User: The target is a bacterial DUF5615 domain-containing protein.

Target sequence: MRIFADENIARSVVIGLRKAGHDVLHALDNMSGATDEQIMATAQKEDRVILTHDHDFGNVLRFPLHEHAGVFILRYRLSEPEHVFAILSSQLSQISFEQINNHVAVFQETEVRIFPLN

Starting minibinder: QLSLPALVRRVFAQIFEEGRRYASRETLERLYRLYERQGPKIDSASNSELIDMLDDLWDLARAIRRERRRRQ

Here is the predicted structure of the unmutated complex.
Amino acid sequence: MRIFADENIARSVVIGLRKAGHDVLHALDNMSGATDEQIMATAQKEDRVILTHDHDFGNVLRFPLHEHAGVFILRYRLSEPEHVFAILSSQLSQISFEQINNHVAVFQETEVRIFPLN
Amino acid sequence: QLSLPALVRRVFAQIFEEGRRYASRETLERLYRLYERQGPKIDSASNSELIDMLDDLWDLARAIRRERRRRQ
């Protein structure tokens, strides 16, 4: 999956997702000093889903969602990077691009909730 | 074009449409009560609160869809 990981995503999660075969860009590596608008524009241009945590995602969702490949909001109870990677990697293997294109997906340990509804 | 508040409003509309057609009276009351409490707050809510609203709406949608199946 093509992913743009926000700066609040741990490097170990990004590295793990790359090893699992995902094409991941990380805001800390590629866009130091970039504005939120520049980050969003890059994700749109490259057809990347944006990956961010629930409590830190305010910067991402200031902008309209209409031109996104999707926004993945992590809402796990445990925030430790190994836990996040293990659960997220498993859940991503179960999701098709058609389900997530132009959608917001909220990730919890028990399920992924996708909006708007089917 | 959807902002997060606009997404919440769109999901409310989806559930009202399904609820009007398929929901039990009890479930429809839950939907109206949720909208009375949360509807006025949508434009001023934090992102975390908006996602909480989406989660509540997800649970209502599941209930409505289960009730639809029982009426087959």

All structures and outcomes here are computed predictions, with no experimental measurement behind them.

What does V11→A do to the binder?

Expert: V11, in the binder's first helix, rests against the target's F115, P116 and L117. With alanine there, the design ranks far worse than the start. No reliable bound arrangement emerges, probably because alanine is too short to cover this nonpolar patch.

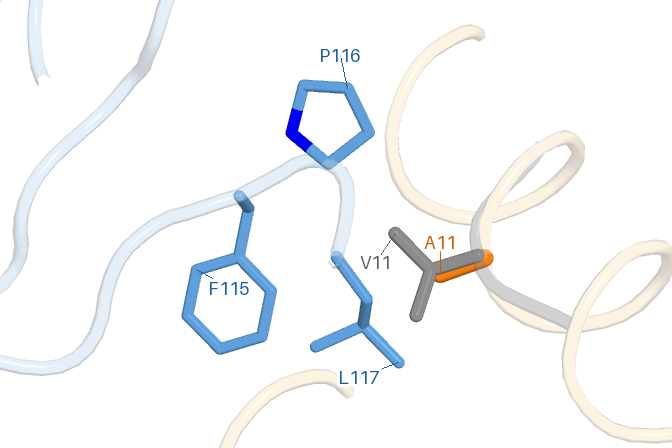
V11→A overlaid on the earlier pose, with the old side chain in gray, the new one in orange and target residues F115, P116 and L117 in blue. Here and below, any dashes link polar atoms that lie close in one sampled model; the text follows the consensus of the predictions, so the two can differ.

User: What about L54→Q?

Expert: L54 lies in the binder's third helix and contacts the target's F115. The change is predicted to weaken binding greatly, and the binder can no longer be placed with confidence. Glutamine is close to leucine in size, so the likely problem is burying a polar amide against the aromatic ring.

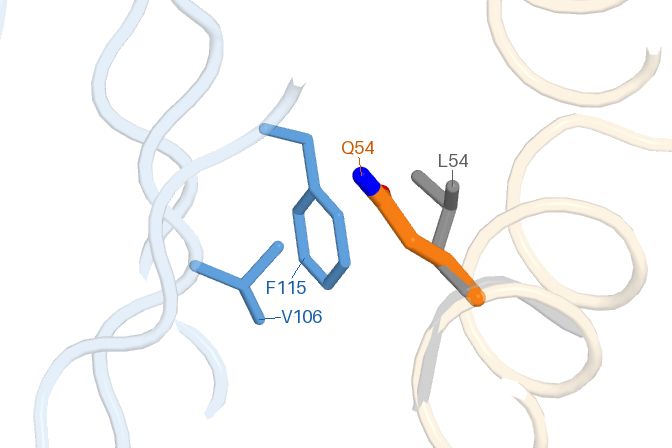
L54→Q overlaid on the earlier pose, with target residues V106 and F115.

User: How does I15→V fare?

Expert: I15, in the binder's first helix, leans on the target's L117. This design ranks better and becomes the running best, so V15 carries forward. Valine, one carbon smaller, only grazes L117. A smaller side chain may let its neighbours settle more comfortably, but the contacts alone do not explain the gain.

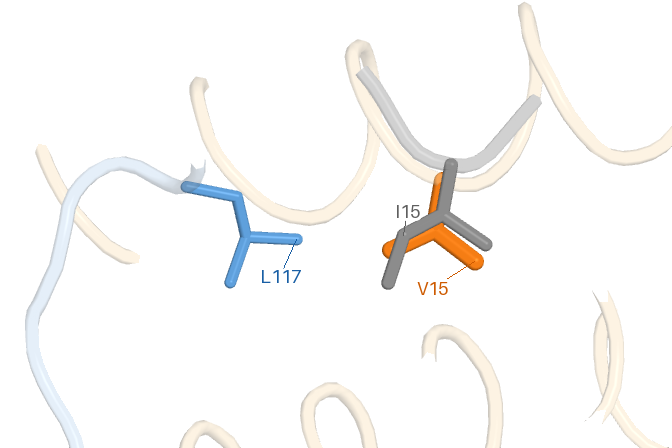
I15→V beside target residue L117.

User: What happens with L2→F?

Expert: L2, in the binder's opening loop, lies against the target's L65, and their backbones share a hydrogen bond. Predicted binding is stronger with phenylalanine, which joins V15 in the running best.

F2 keeps both interactions and also reaches the target's H68 and V104, so the broad ring probably anchors the loop over more surface. Elsewhere, the backbone of binder D43 gains a hydrogen bond to target R62, while hydrogen bonds drop out from binder S48 to target R75 and from binder D55 to target Q108 and R113.

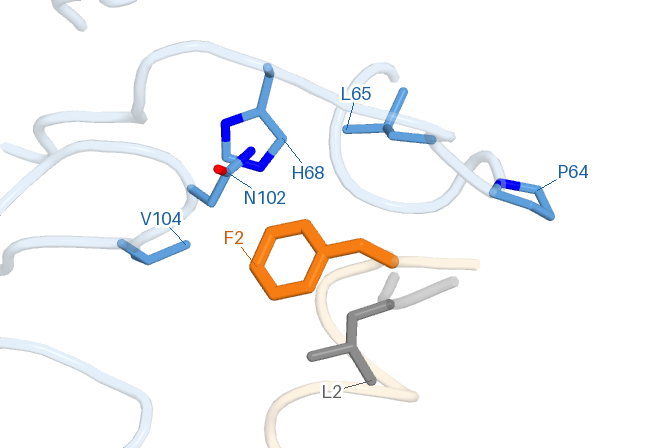
L2→F among target residues P64, L65, H68, N102 and V104.

User: And L7→Q?

Expert: L7, in the binder's first helix, nestles among the target's V104, F115 and P116. The modelled interaction gets much weaker than in the running best, with no dependable placement of the binder. These nonpolar side chains presumably offer glutamine nothing to replace the hydrogen bonds it makes with water.

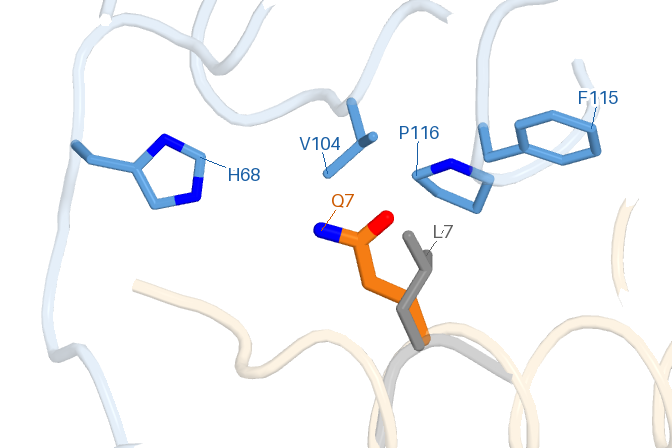
L7→Q overlaid on the earlier pose, with target residues H68, V104, F115 and P116.

User: What is predicted for V15→W?

Expert: The binder's V15 makes only glancing contact with the target's L117. Tryptophan ranks far worse and leaves the bound arrangement uncertain. Since valine also outranks isoleucine, this position seems to have little room, and a bulky indole may crowd the target or the binder's own helices.

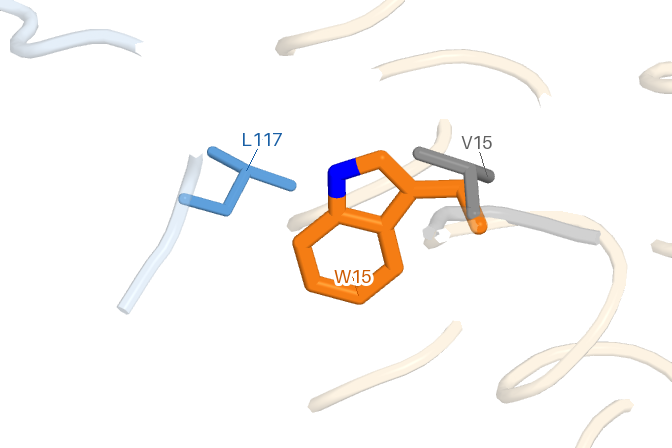
V15→W overlaid on the earlier pose, with target residue L117.

User: How about R65→M?

Expert: In the running best, R65 on the binder's third helix donates a hydrogen bond to the backbone of N118, the target's last residue. Methionine is predicted to be very damaging. No well-defined complex results, plausibly because methionine, though long and flexible, has neither a side-chain donor nor a charge.

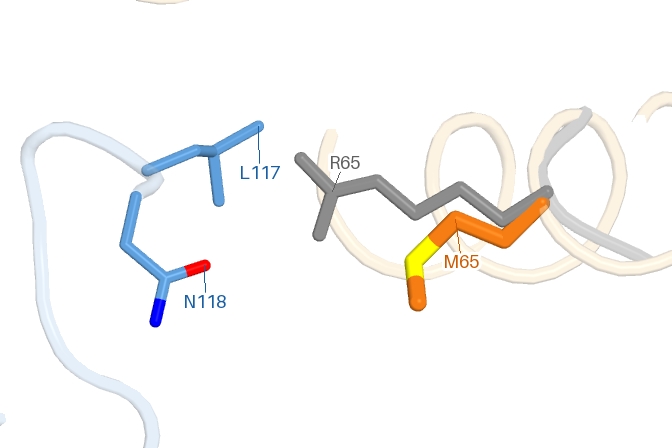
R65→M overlaid on the earlier pose, with target residues L117 and N118.

User: What does Q1→S do?

Expert: Q1, at the tip of the binder's opening loop, contacts the target's P64. Serine is predicted to strengthen binding, and the running best now carries Q1→S + L2→F + I15→V.

S1 just brushes the target's P64 and L65. Farther away, binder S48 hydrogen bonds to target R75 and binder D55 regains its bond to target Q108, while binder D43 loses its bond to target R62. The smaller residue may let the binder seat a little differently, though any such link is indirect.

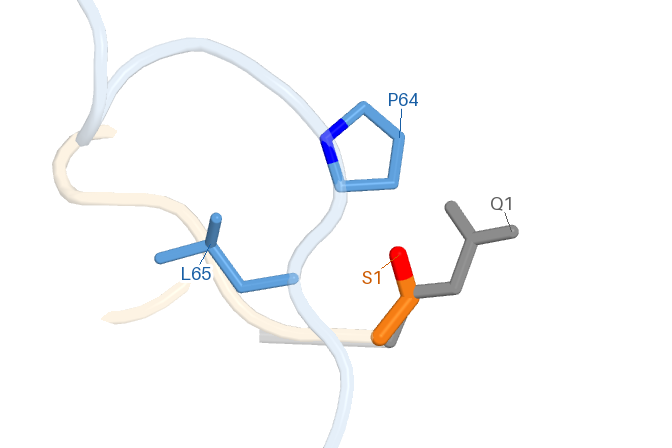
Q1→S beside target residues P64 and L65.

User: And E29→R?

Expert: E29 sits in the binder's second helix and has no consistent contact with the target. The design ranks far worse than the running best. Arginine makes no lasting contact either, so the interface does not explain the result. Reversing the charge might disturb interactions within the binder.

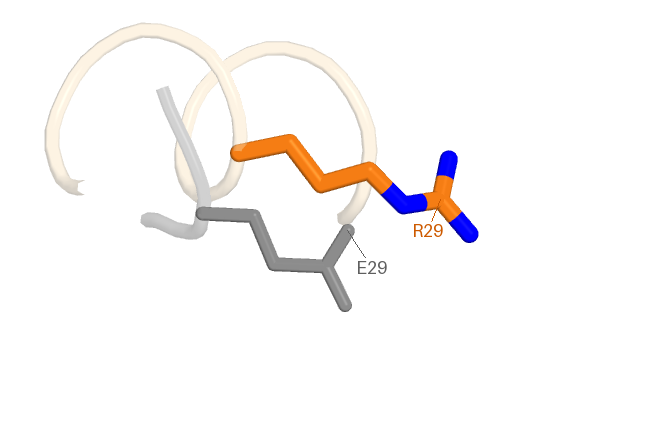
E29→R, with no target residue near enough to be drawn.

User: How does R10→E compare?

Expert: R10, in the binder's first helix, lies against the target's P116. Predicted binding is about the same, and the running best keeps R10. Glutamate also contacts P116, which suggests that the side chain's carbon stem matters more here than its charge. Binder S48 loses its hydrogen bond to target R75, and binder I51 its contact with target D54, at no evident cost.

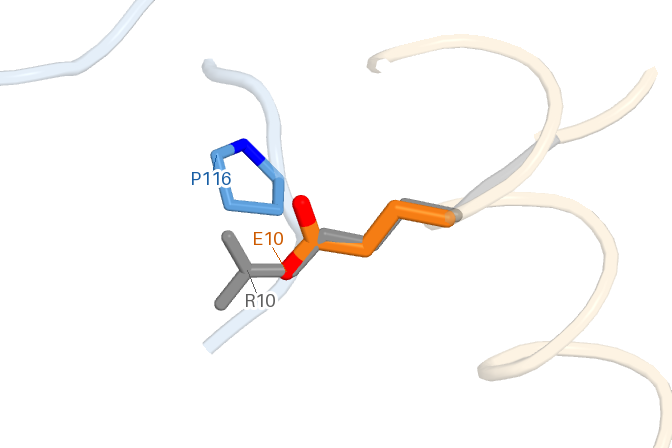
R10→E beside target residue P116.

User: What happens with I51→V?

Expert: I51, in the binder's third helix, fits among the target's D54, I73, R75 and V106. Valine makes the modelled interaction much weaker, and the binder finds no convincing position. Isoleucine probably fills this hollow closely enough that removing a single carbon leaves a costly gap.

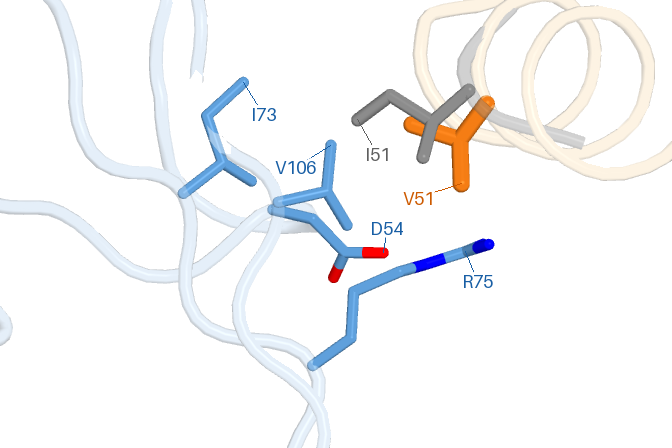
I51→V overlaid on the earlier pose, with target residues D54, I73, R75 and V106.

User: What about A61→S?

Expert: A61, in the binder's third helix, is just within reach of the target's L117. The serine design ranks far worse. S61 has no persistent target contact, and packing is lost between binder F2 and target V104 and between binder I51 and target D54. Binder R62 also moves away from the like-charged target R113. A hydroxyl may suit this spot poorly, and serine favors helices less than alanine does, but the small local contact hardly explains so large a drop.

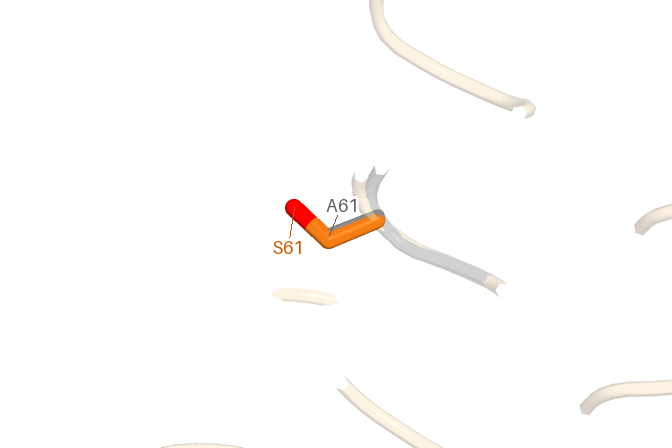
A61→S with the old binder overlaid on the new pose and no target residue near enough to be drawn.

User: What is predicted for D52→W?

Expert: D52, in the binder's third helix, forms a salt bridge with the target's R75. Predicted binding is much weaker after the change. Tryptophan merely skims R75, and the binder also loses the hydrogen bonds from S48 to target R75 and from D55 to target Q108, along with I51's contact with target D54. The salt bridge likely helps organize this whole polar network.

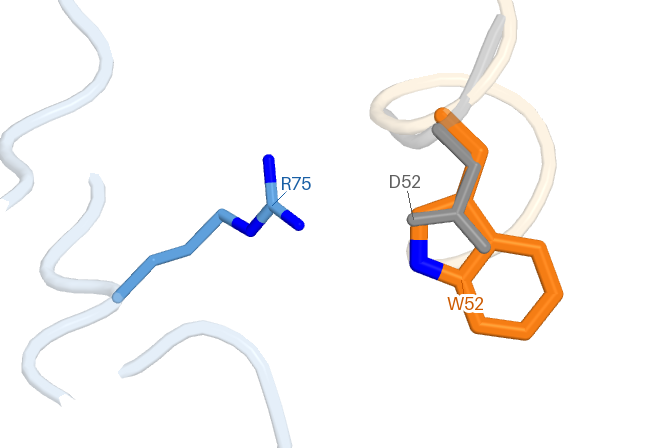
D52→W beside target residue R75.

User: How does A61→E fare?

Expert: The binder's A61 has only its light contact with the target's L117. Glutamate is predicted to be highly damaging, and no trustworthy complex emerges. Taken with serine, this suggests that the position needs a small, nonpolar side chain. Helix preference alone is an unlikely explanation, as glutamate is usually comfortable in helices.

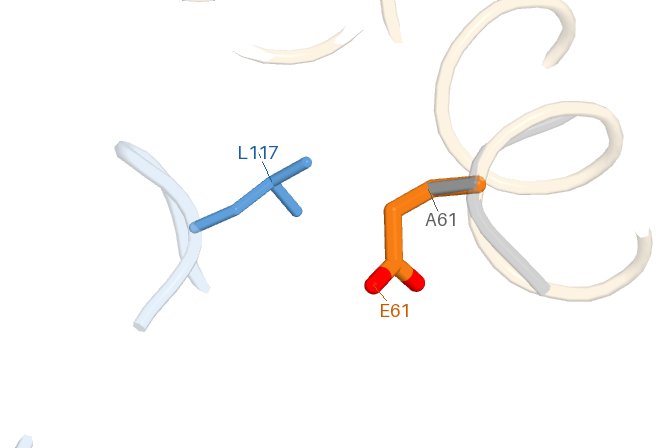
A61→E overlaid on the earlier pose, with target residue L117.

User: And R65→E?

Expert: The binder's R65 hydrogen bonds to the backbone of the target's N118. With glutamate the design ranks far worse, and its placement on the target is unresolved. Glutamate cannot donate that bond, and it may also be repelled by the carboxylate at the end of the target chain.

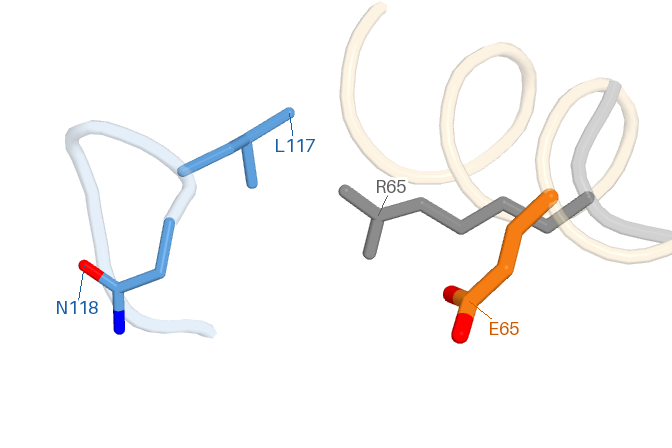
R65→E with target residues L117 and N118.

User: What does F2→I do?

Expert: The binder's F2 touches the target's L65, H68 and V104 and shares a backbone hydrogen bond with L65. Isoleucine is predicted to weaken binding sharply. It makes only faint contact with the target's F63, P64 and L65, the backbone bond disappears, and binder I51 loses touch with target D54. Leucine and phenylalanine both keep that bond, so isoleucine's branching next to the backbone may keep the loop from lying properly.

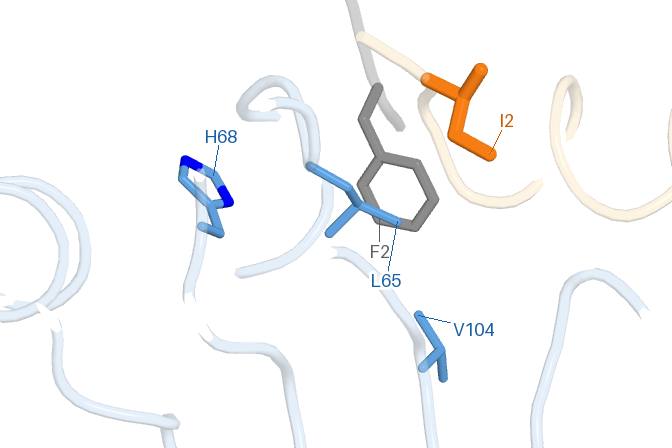
F2→I with target residues L65, H68 and V104.

User: How about R65→K?

Expert: The binder's arginine reaches the backbone of the target's N118, and this change retains its positive charge. The modelled interaction gets much weaker. Lysine holds no stable target contact. Binder N47 gains contact with target G58, but binder S48 and D55 lose their hydrogen bonds to target R75 and Q108, respectively, and binder R62 shifts away from target R113.

With methionine, glutamate and lysine all ranking far worse, the position appears to need arginine's reach and hydrogen-bonding geometry, which charge alone cannot supply.

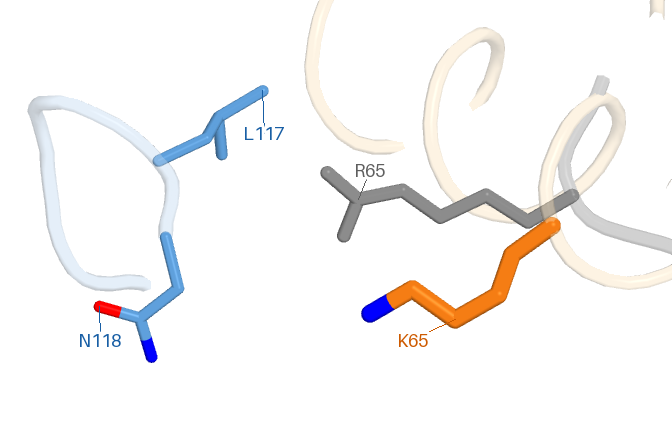
R65→K with target residues L117 and N118.

User: What happens with L54→K?

Expert: The binder's L54 sits against the target's F115. Lysine ranks far worse than the running best and yields no reliable bound structure. As with glutamine, the likely cost is a polar group, here a charged one, in a place suited to hydrocarbon.

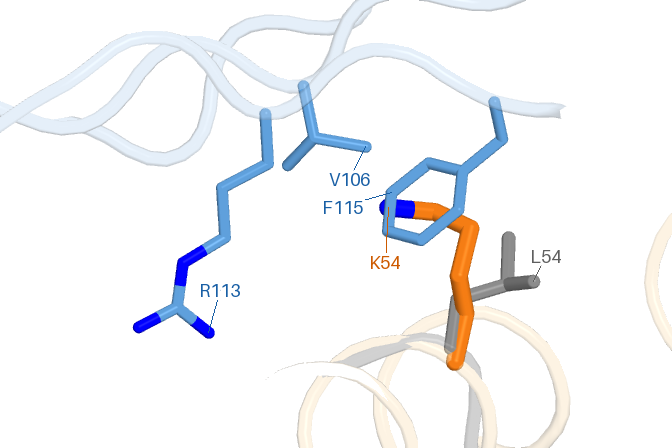
L54→K overlaid on the earlier pose, with target residues V106, R113 and F115.

User: Which design is best overall?

Expert: The design with Q1→S + L2→F + I15→V ranks far better than the start, and its interface is predicted with confidence.

Its sequence is: SFSLPALVRRVFAQVFEEGRRYASRETLERLYRLYERQGPKIDSASNSELIDMLDDLWDLARAIRRERRRRQ

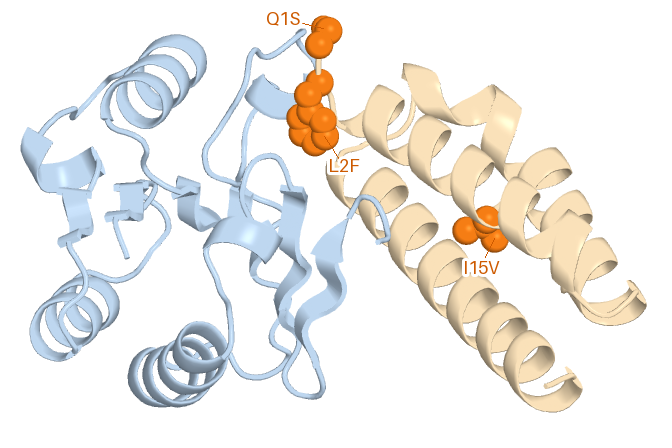
The whole final complex, with the target in pale blue, the binder in pale orange and the side chains that differ from the start as orange spheres.

User: What does this target want from a binder?

Expert: The predictions favor closely fitted nonpolar side chains over the target's V104 and its stretch from F115 to L117, supplied by the binder's L7, V11 and L54. Binder I51 extends that core toward target I73 and V106. Binder W58 covers target R113, I114, F115 and L117, though no design probes it. In the opening loop, the preferred residue is an aromatic F2, which reaches target H68 and V104 while keeping its backbone bond to L65.

Around this core, the modelled binder meets the target's arginines with acids: D52 pairs with R75, D55 with R75 and R113, and D59 with R113. Of these acids, only D52 is probed directly. Binder R62 pairs with target E111, and binder position 65 favors arginine for reaching the backbone of target N118.

At the binder's edges, the predictions favor small residues, namely serine at 1, valine at 15 and alanine at 61, while position 10 tolerates either arginine or glutamate. They argue against shortening V11 or I51, putting polar groups at 7, 54 or 61, placing tryptophan at 15 or 52, and using isoleucine at 2. They also disfavor swapping R65 even for lysine, and reversing the charge of E29, although it has no lasting contact with the target.